# Substitutions in a minibinder against a cytochrome b5 domain protein

The target is a cytochrome b5 heme-binding domain-containing protein from the fungal group leotiomyceta. Its site spans helices and loops, mixing aromatic side chains with polar and charged ones.

Target sequence: MSLIRMMIGVDGGKCYVAIKGKVYDVTGNKAYQPGGSYHVFAGKDASRALGKTSTKPEDVQADWSDLDDKEKGVLEDWVTFFSKRYNIVGVVEGATNLG

Starting binder, 94 residues: FRETLEKFIFRVLGLSESDVEDVADEVMDLVEEVEKVIKGEGVSKGEIEKAYKEMEKKILKIIKKFKPGKSKKEQKRMAATLAWQVRLMIDAYQ

A model of the two together, with the target as the first chain:
């Protein structure tokens, strides 16, 4: 089992989602497991996708520089929500999408 | 949950502070309805998807009440956006 597969919830492994430089532990949430509605985010940076309100694979990326003011606000609200709901297990050192 | 919901309502609909609270009251009732379905014993994936689709339809009715001057296309877009956001929040606690 590769480290990537362990980070995306395969076979009961850990599942992480990165948002604005923070890594959230969403392990155990079936929605992020294979077949789940948000599995596309598993092991990935979901910053752009959350601001865009999108599950399109091309939107699952760290670069949110093209979001408008409303979308940036939405992304900020998601950071607050995820920080309250899930454990932060790390930060992305040298991240350029913090703010 | 409610605090984040009010922020999404404000950003999607652009209502007054008091109207945001009124919409949030109505949406929280829908959240409780969906949570009862999801927590039901033996519930199928199809029943869960139906519950979320019904939630979106009811959100659209709320939006039509508070934003009657928006086009039908815009009202549907607003409803789809808010329903997506609410669903992710509900799923986060399942």
């Amino acid at each position: 089992m590769s480290l990537i597969r362990m980070m995306i919830g395969v076979d009961g492994g850990k599942c992480y989602v990165a948002i604005k430089g923070k890594v959230y532990d969403v392990t155990g949430n079936k929605a992020y497991q294979p077949g789940g509605s948000y599995h596309v985010f598993a092991g990935k940076d979901a910053s752009r996708a959350l601001g865009k309100t999108s599950t399109k694979p091309e939107d699952v990326q760290a670069d949110w520089s093209d979001l408008d003011d409303k979308e940036k606000g939405v992304l900020e609200d998601w950071v607050t929500f995820f920080s309250k709901r899930y454990n932060i297990v790390g930060v992305v050192e040298g991240a350029t999408n913090l703010g | 949950f409610r605090e984040t919901l009010e922020k999404f309502i404000f950003r999607v609909l652009g209502l007054s502070e008091s109207d945001v609270e009124d919409v949030a009251d109505e949406v929280m009732d829908l959240v409780e309805e969906v949570e009862k379905v999801i927590k039901g014993e033996g519930v199928s994936k199809g029943e869960i998807e139906k519950a979320y689709k019904e939630m979106e339809k009811k959100i659209l009715k709320i939006i039509k009440k508070f934003k009657p001057g928006k086009s039908k296309k815009e009202q549907k877009r607003m409803a789809a956006t808010l329903a997506w956001q609410v669903r992710l929040m509900i799923d986060a606690y399942q």

The binder's first helix lies against target residues including V74, D77 and F81, while its fourth meets Y38, T53, W78 and F81, among others. Each step makes one substitution in the working design, the best so far. All structures and outcomes here are computed; nothing has been measured.

## E to T at position 3

Binder E3, in the first helix, forms a salt bridge with target K84. Is threonine here a gain or a loss for binding?

Seemingly neither; the prediction is a wash. T3 makes no lasting contact, which suggests that the bridge contributes little. E3 stays.

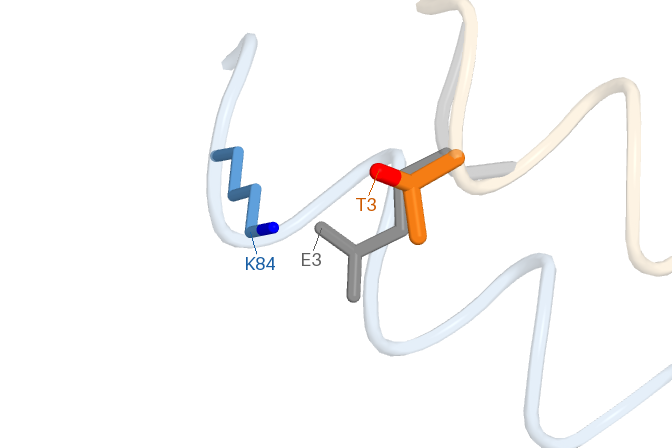
E to T at position 3 beside target K84, with the old side chain gray, the new one orange and the target blue. Only one of the repeated predictions is pictured each time, with dashes for its possible hydrogen bonds; some don't hold up in repeat predictions, and the text doesn't count them.

## L to I at position 88

Binder L88, in the fourth helix, rests against target Y38, W78 and F82, with a backbone hydrogen bond to Y38. Would an isoleucine variant bind less well?

No, it is predicted to bind about as well. The equally sized isoleucine gives up only F82, apparently a dispensable contact. L88 stays.

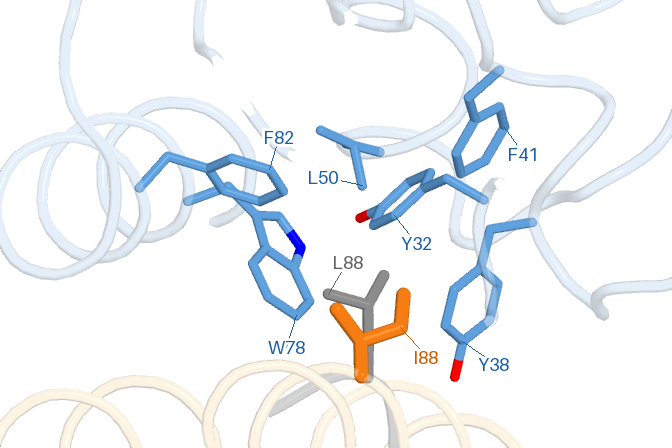
L to I at position 88, with target Y38, W78 and F82.

## L to M at position 88

Methionine takes the place of the same leucine among target Y38, W78 and F82. Is this a stronger or a weaker candidate?

Stronger, the prediction suggests. M88 keeps leucine's contacts and adds target F41 and L50, although binder W84 leaves target S54. The longer, flexible chain probably reaches further into this hydrophobic patch. M88 joins the working design.

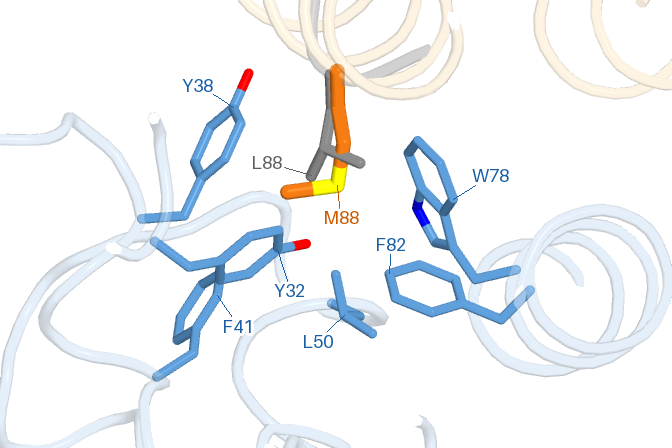
L to M at position 88, with target Y38, F41, L50, W78 and F82.

## M to I at position 89

Binder M89, in the fourth helix, lies against target W78 and F81. Does isoleucine undermine what the working design does well?

Yes, predicted binding weakens. I89 touches the same two rings, so the contacts do not explain the loss. M89 stays.

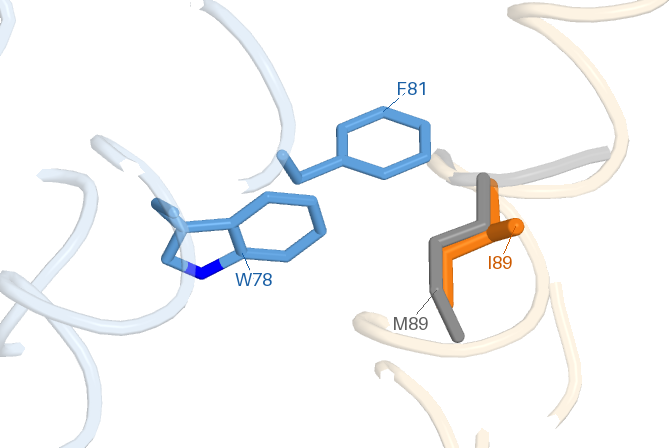
M to I at position 89, with target W78 and F81.

## A to S at position 92

Binder A92, late in the fourth helix, touches target F81 and Y86 and has a backbone hydrogen bond to R85. What happens to binding with serine?

It is expected to stay level. S92 keeps the F81 and R85 contacts and trades packing against Y86 for a hydrogen bond, while binder W84 regains target S54. Serine is probably small enough to fit. A92 stays.

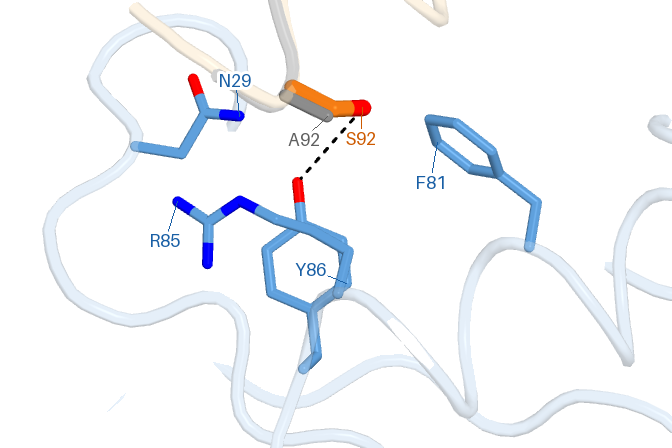
A to S at position 92, with target F81, R85 and Y86.

## T to V at position 81

Binder T81, in the fourth helix, leans on target T53. Would you call valine a gain or a loss?

Neither, as modelled. V81 also touches T53, and since the two side chains have similar shapes, threonine's hydroxyl seems unimportant here. T81 stays.

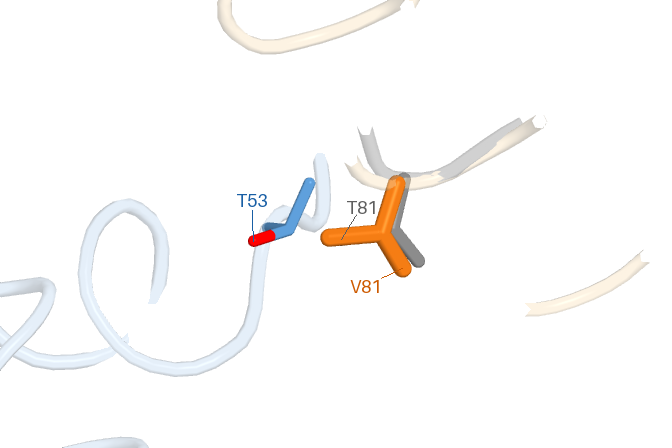
T to V at position 81, with target T53.

## W to L at position 84

Binder W84, in the fourth helix, spreads across target F41, L50, T53, T55 and W78. Would a leucine variant bind less well?

No, it is predicted to bind better. L84 touches only T53, and binder M88 loses target F41 and F82, but binder Q85 now meets T53 and hydrogen bonds to it. Removing the bulky ring may let the helix settle against that target loop. L84 is carried forward.

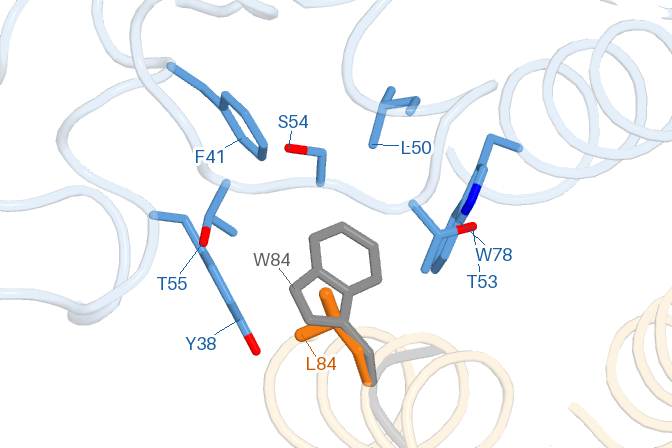
W to L at position 84, with target F41, L50, T53, T55 and W78.

## M to I at position 89, alongside L84

With L84 in the binder, M89 still contacts target W78 and F81. Does isoleucine make a stronger or a weaker candidate in this setting?

Weaker, by the prediction. Both contacts persist, and binder K45 and R87 gain hydrogen bonds to the target's G35 backbone and S37, respectively. The contacts offer no explanation, though isoleucine's branch near the backbone may suit the helix less well. M89 stays.

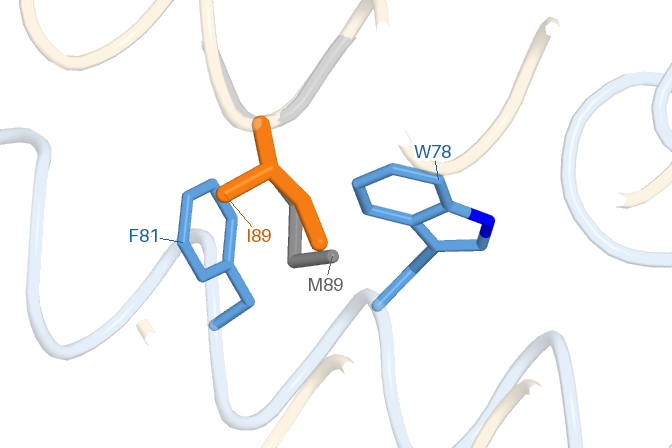
M to I at position 89, with target W78 and F81.

## R to K at position 11

Binder R11, in the first helix, lies along target G73, V74 and D77, with a salt bridge to D77 and a hydrogen bond to the G73 backbone. Does lysine undermine the working design?

No, predicted binding keeps pace. K11 loses the hydrogen bond and the packing against D77 but retains the salt bridge, so a long, positive side chain may suffice. R11 stays.

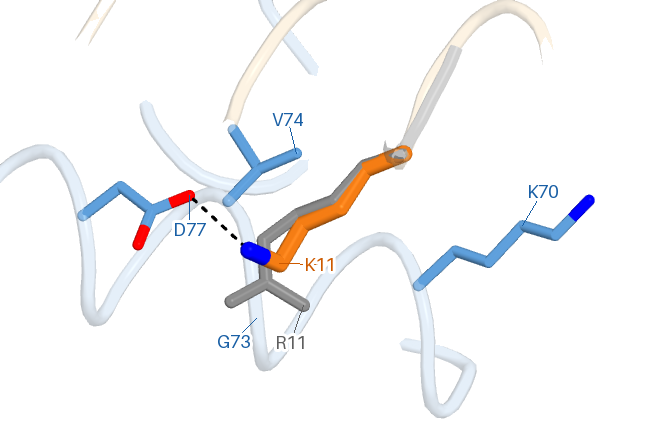
R to K at position 11, with target G73, V74 and D77.

## M to E at position 89

What happens to binding when glutamate replaces binder M89 against target W78 and F81?

Predicted binding deteriorates sharply. E89 keeps F81 and forms a salt bridge with target R85, but leaves W78. Despite some gains along the fourth helix, binder E3, T4 and K7 lose their target contacts. A charge is probably a poor replacement for a flexible, nonpolar chain on these rings. M89 stays.

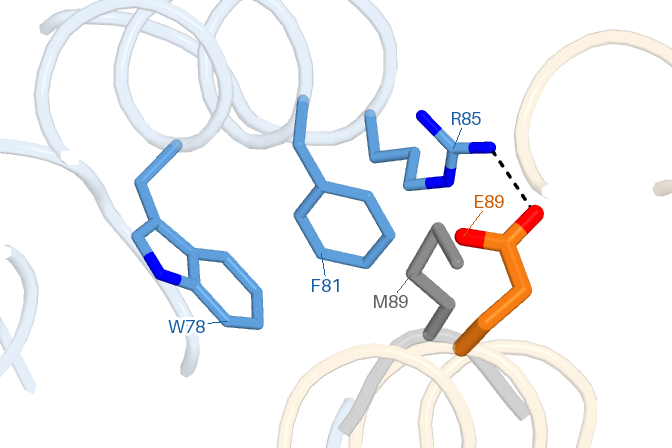
M to E at position 89, with target W78, F81 and R85.

## L to E at position 84

Binder L84 touches target T53. Is glutamate a gain or a loss, in your view?

A large predicted loss. E84 keeps T53 and hydrogen bonds to target Y38, while binder D91 loses its own bond to Y38. New hydrogen bonds appear elsewhere, but partly shielding a charge from water may cost more than they return. L84 stays.

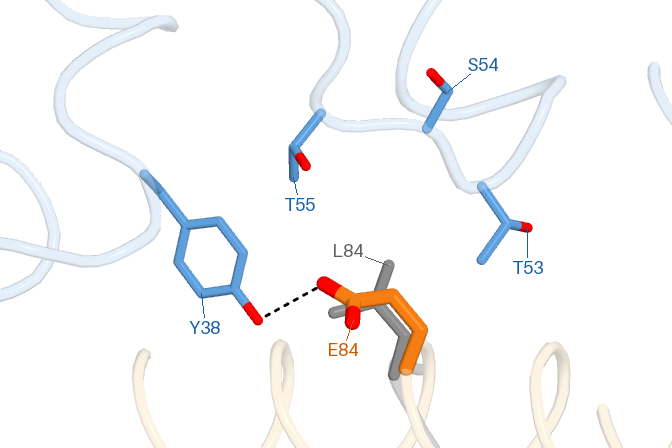
L to E at position 84, with target Y38 and T53.

## L to R at position 84

Would the binder hold the target less well with arginine replacing L84 beside target T53?

Yes, far less well, as computed. R84 touches T53 and hydrogen bonds to its backbone, but packing is lost between binder Q85 and T53, and between binder M88 and target L50. With both charges faring badly, this position appears to prefer a nonpolar residue. L84 stays.

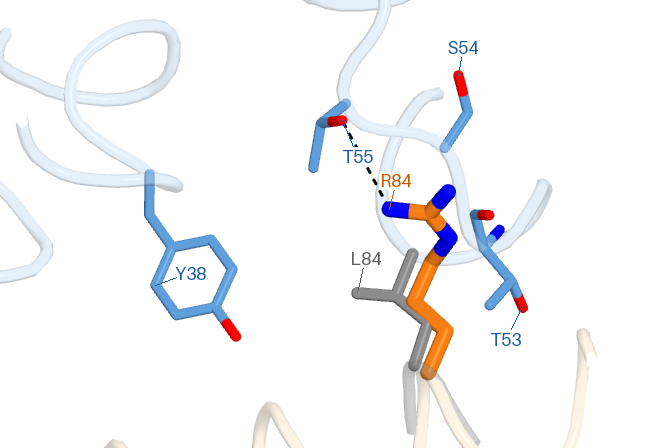
L to R at position 84, with target T53, S54 and T55.

## D to E at position 91

Binder D91, in the fourth helix, touches and hydrogen bonds to target Y38, with a backbone hydrogen bond to N29. Would glutamate give a stronger or a weaker candidate?

Much weaker, according to the prediction. E91 keeps all these contacts, and binder R87 and M88 gain others, leaving the drop unexplained. The extra length may strain the fit. D91 stays.

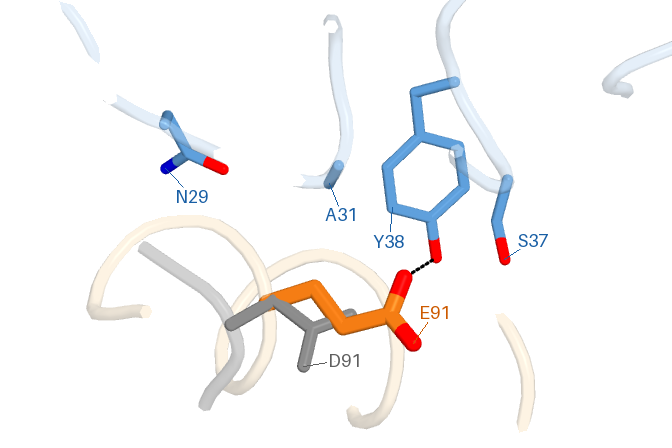
D to E at position 91, with target N29, S37 and Y38.

## A to V at position 92

Binder A92 now touches target F81 and keeps its backbone hydrogen bond to R85. Does valine undermine the working design?

Yes, predicted binding suffers severely. V92 adds contacts with target N29, F82, R85 and Y86, yet binder Q85 leaves target W78 and binder R11 loses some contact with G73 and D77. The added bulk may push the binder out of position. A92 stays.

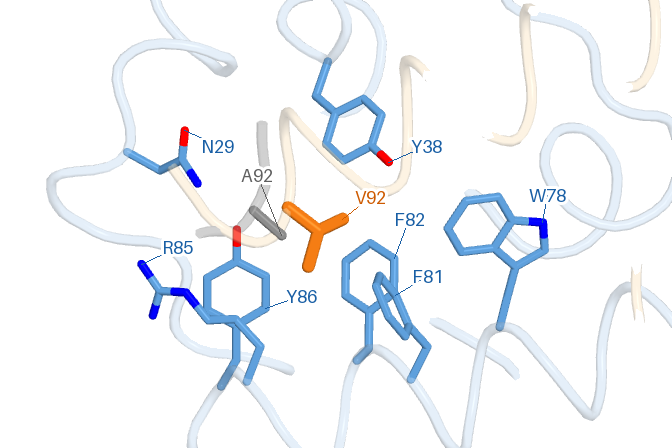
A to V at position 92, with target N29, F81, F82, R85 and Y86.

## M to G at position 88

Binder M88 now nestles among target Y38, L50 and W78. What happens to binding with glycine?

It is expected to fall steeply. G88 makes only a backbone hydrogen bond to Y38, and binder D91 switches its hydrogen bond from target Y38 to S37. Glycine probably leaves the hydrophobic patch unfilled and may loosen the helix. M88 stays.

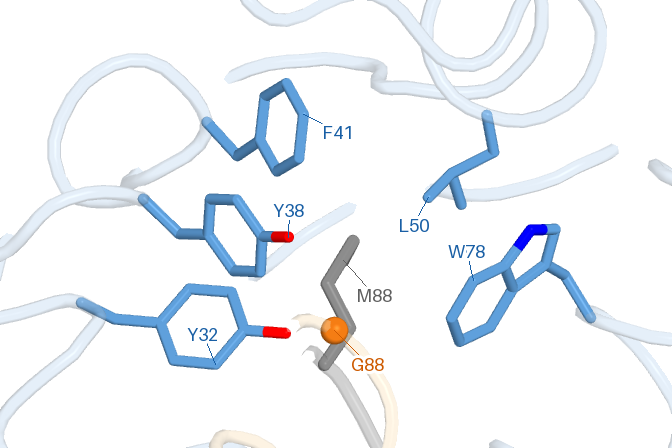
M to G at position 88, with target Y38, L50 and W78.

## A to E at position 92

Glutamate replaces binder A92 next to target F81 and R85. Is that a gain or a loss?

A large loss, as modelled. E92 hydrogen bonds to target N29, Y32 and Y86, but binder F8, M88 and D91 lose contacts with target V74, L50 and N29, respectively. As with valine, a larger side chain seems to gain locally at the wider interface's expense. A92 stays.

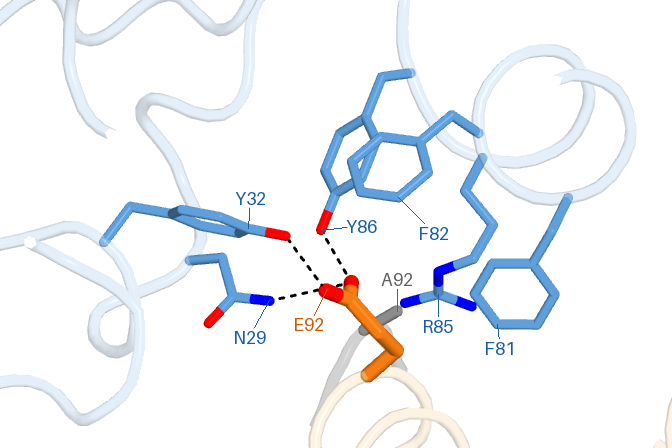
A to E at position 92, with target N29, Y32, F81 and Y86.

## F to M at position 1

Binder F1 sits in a loop at the start of the chain, without persistent target contact. Would a methionine variant bind less well?

No, it is predicted to bind better. M1 has no lasting contact either, so the interface does not account for the gain. M1 enters the working design.

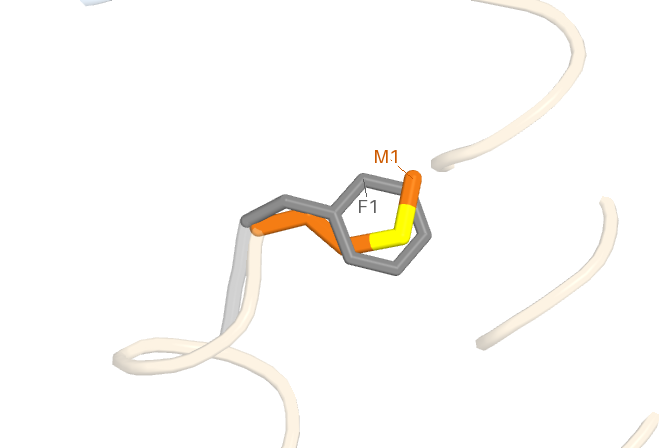
F to M at position 1, with no target residue near enough to draw.

## Q to L at position 85

Binder Q85, in the fourth helix, touches target T53 and W78 and hydrogen bonds to T53. Is a leucine variant a stronger or a weaker candidate?

Far weaker, the prediction suggests. L85 touches both residues, and binder M88 regains target F41, but the hydrogen bond is gone. Glutamine's amide probably helps anchor the helix to the target loop. Q85 stays.

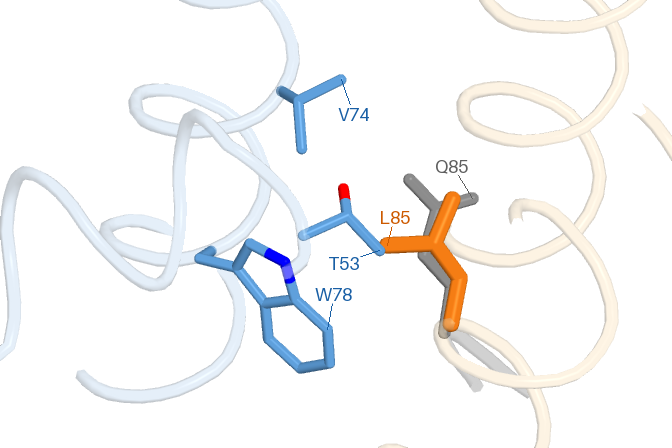
Q to L at position 85, with target T53, V74 and W78.

## The final design

The best design combines L to M at position 88, W to L at position 84 and F to M at position 1. It is predicted to bind far better than the starting binder, and its interface is modelled with confidence.

Final sequence: MRETLEKFIFRVLGLSESDVEDVADEVMDLVEEVEKVIKGEGVSKGEIEKAYKEMEKKILKIIKKFKPGKSKKEQKRMAATLALQVRMMIDAYQ

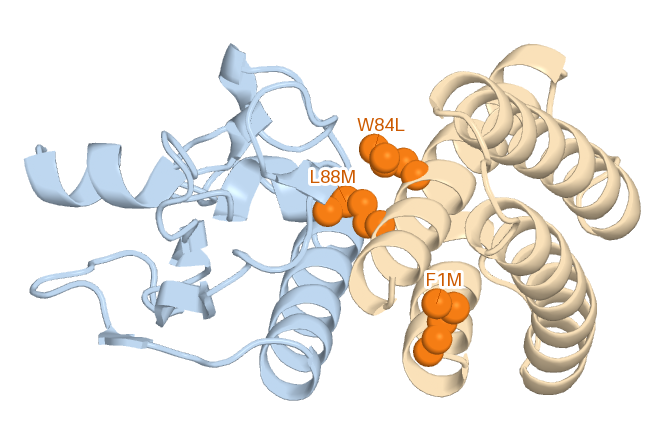
The final complex, with the target pale blue, the binder pale orange and the substituted side chains as orange spheres.

## What this target wants

The predictions favor a fourth helix that lays flexible, nonpolar side chains on the target's aromatic surface: binder M88 against Y38, L50 and W78, and M89 against W78 and F81. Beside target T53, they favor a medium-sized nonpolar residue at binder position 84 and a hydrogen-bonding glutamine at 85. Position 91 prefers aspartate to glutamate, and 92 suits something as small as alanine or serine.

In the first helix, either arginine or lysine at 11 can pair with target D77, while the salt bridge from position 3 seems optional. Binder F8 and Y93 also cover the aromatic surface, though neither is varied here.

The predictions disfavor charge at 84, leucine at 85, glycine at 88, isoleucine or glutamate at 89, and bulk at 92. Extra contacts alone are a poor guide, since several variants that add them are expected to bind much less well.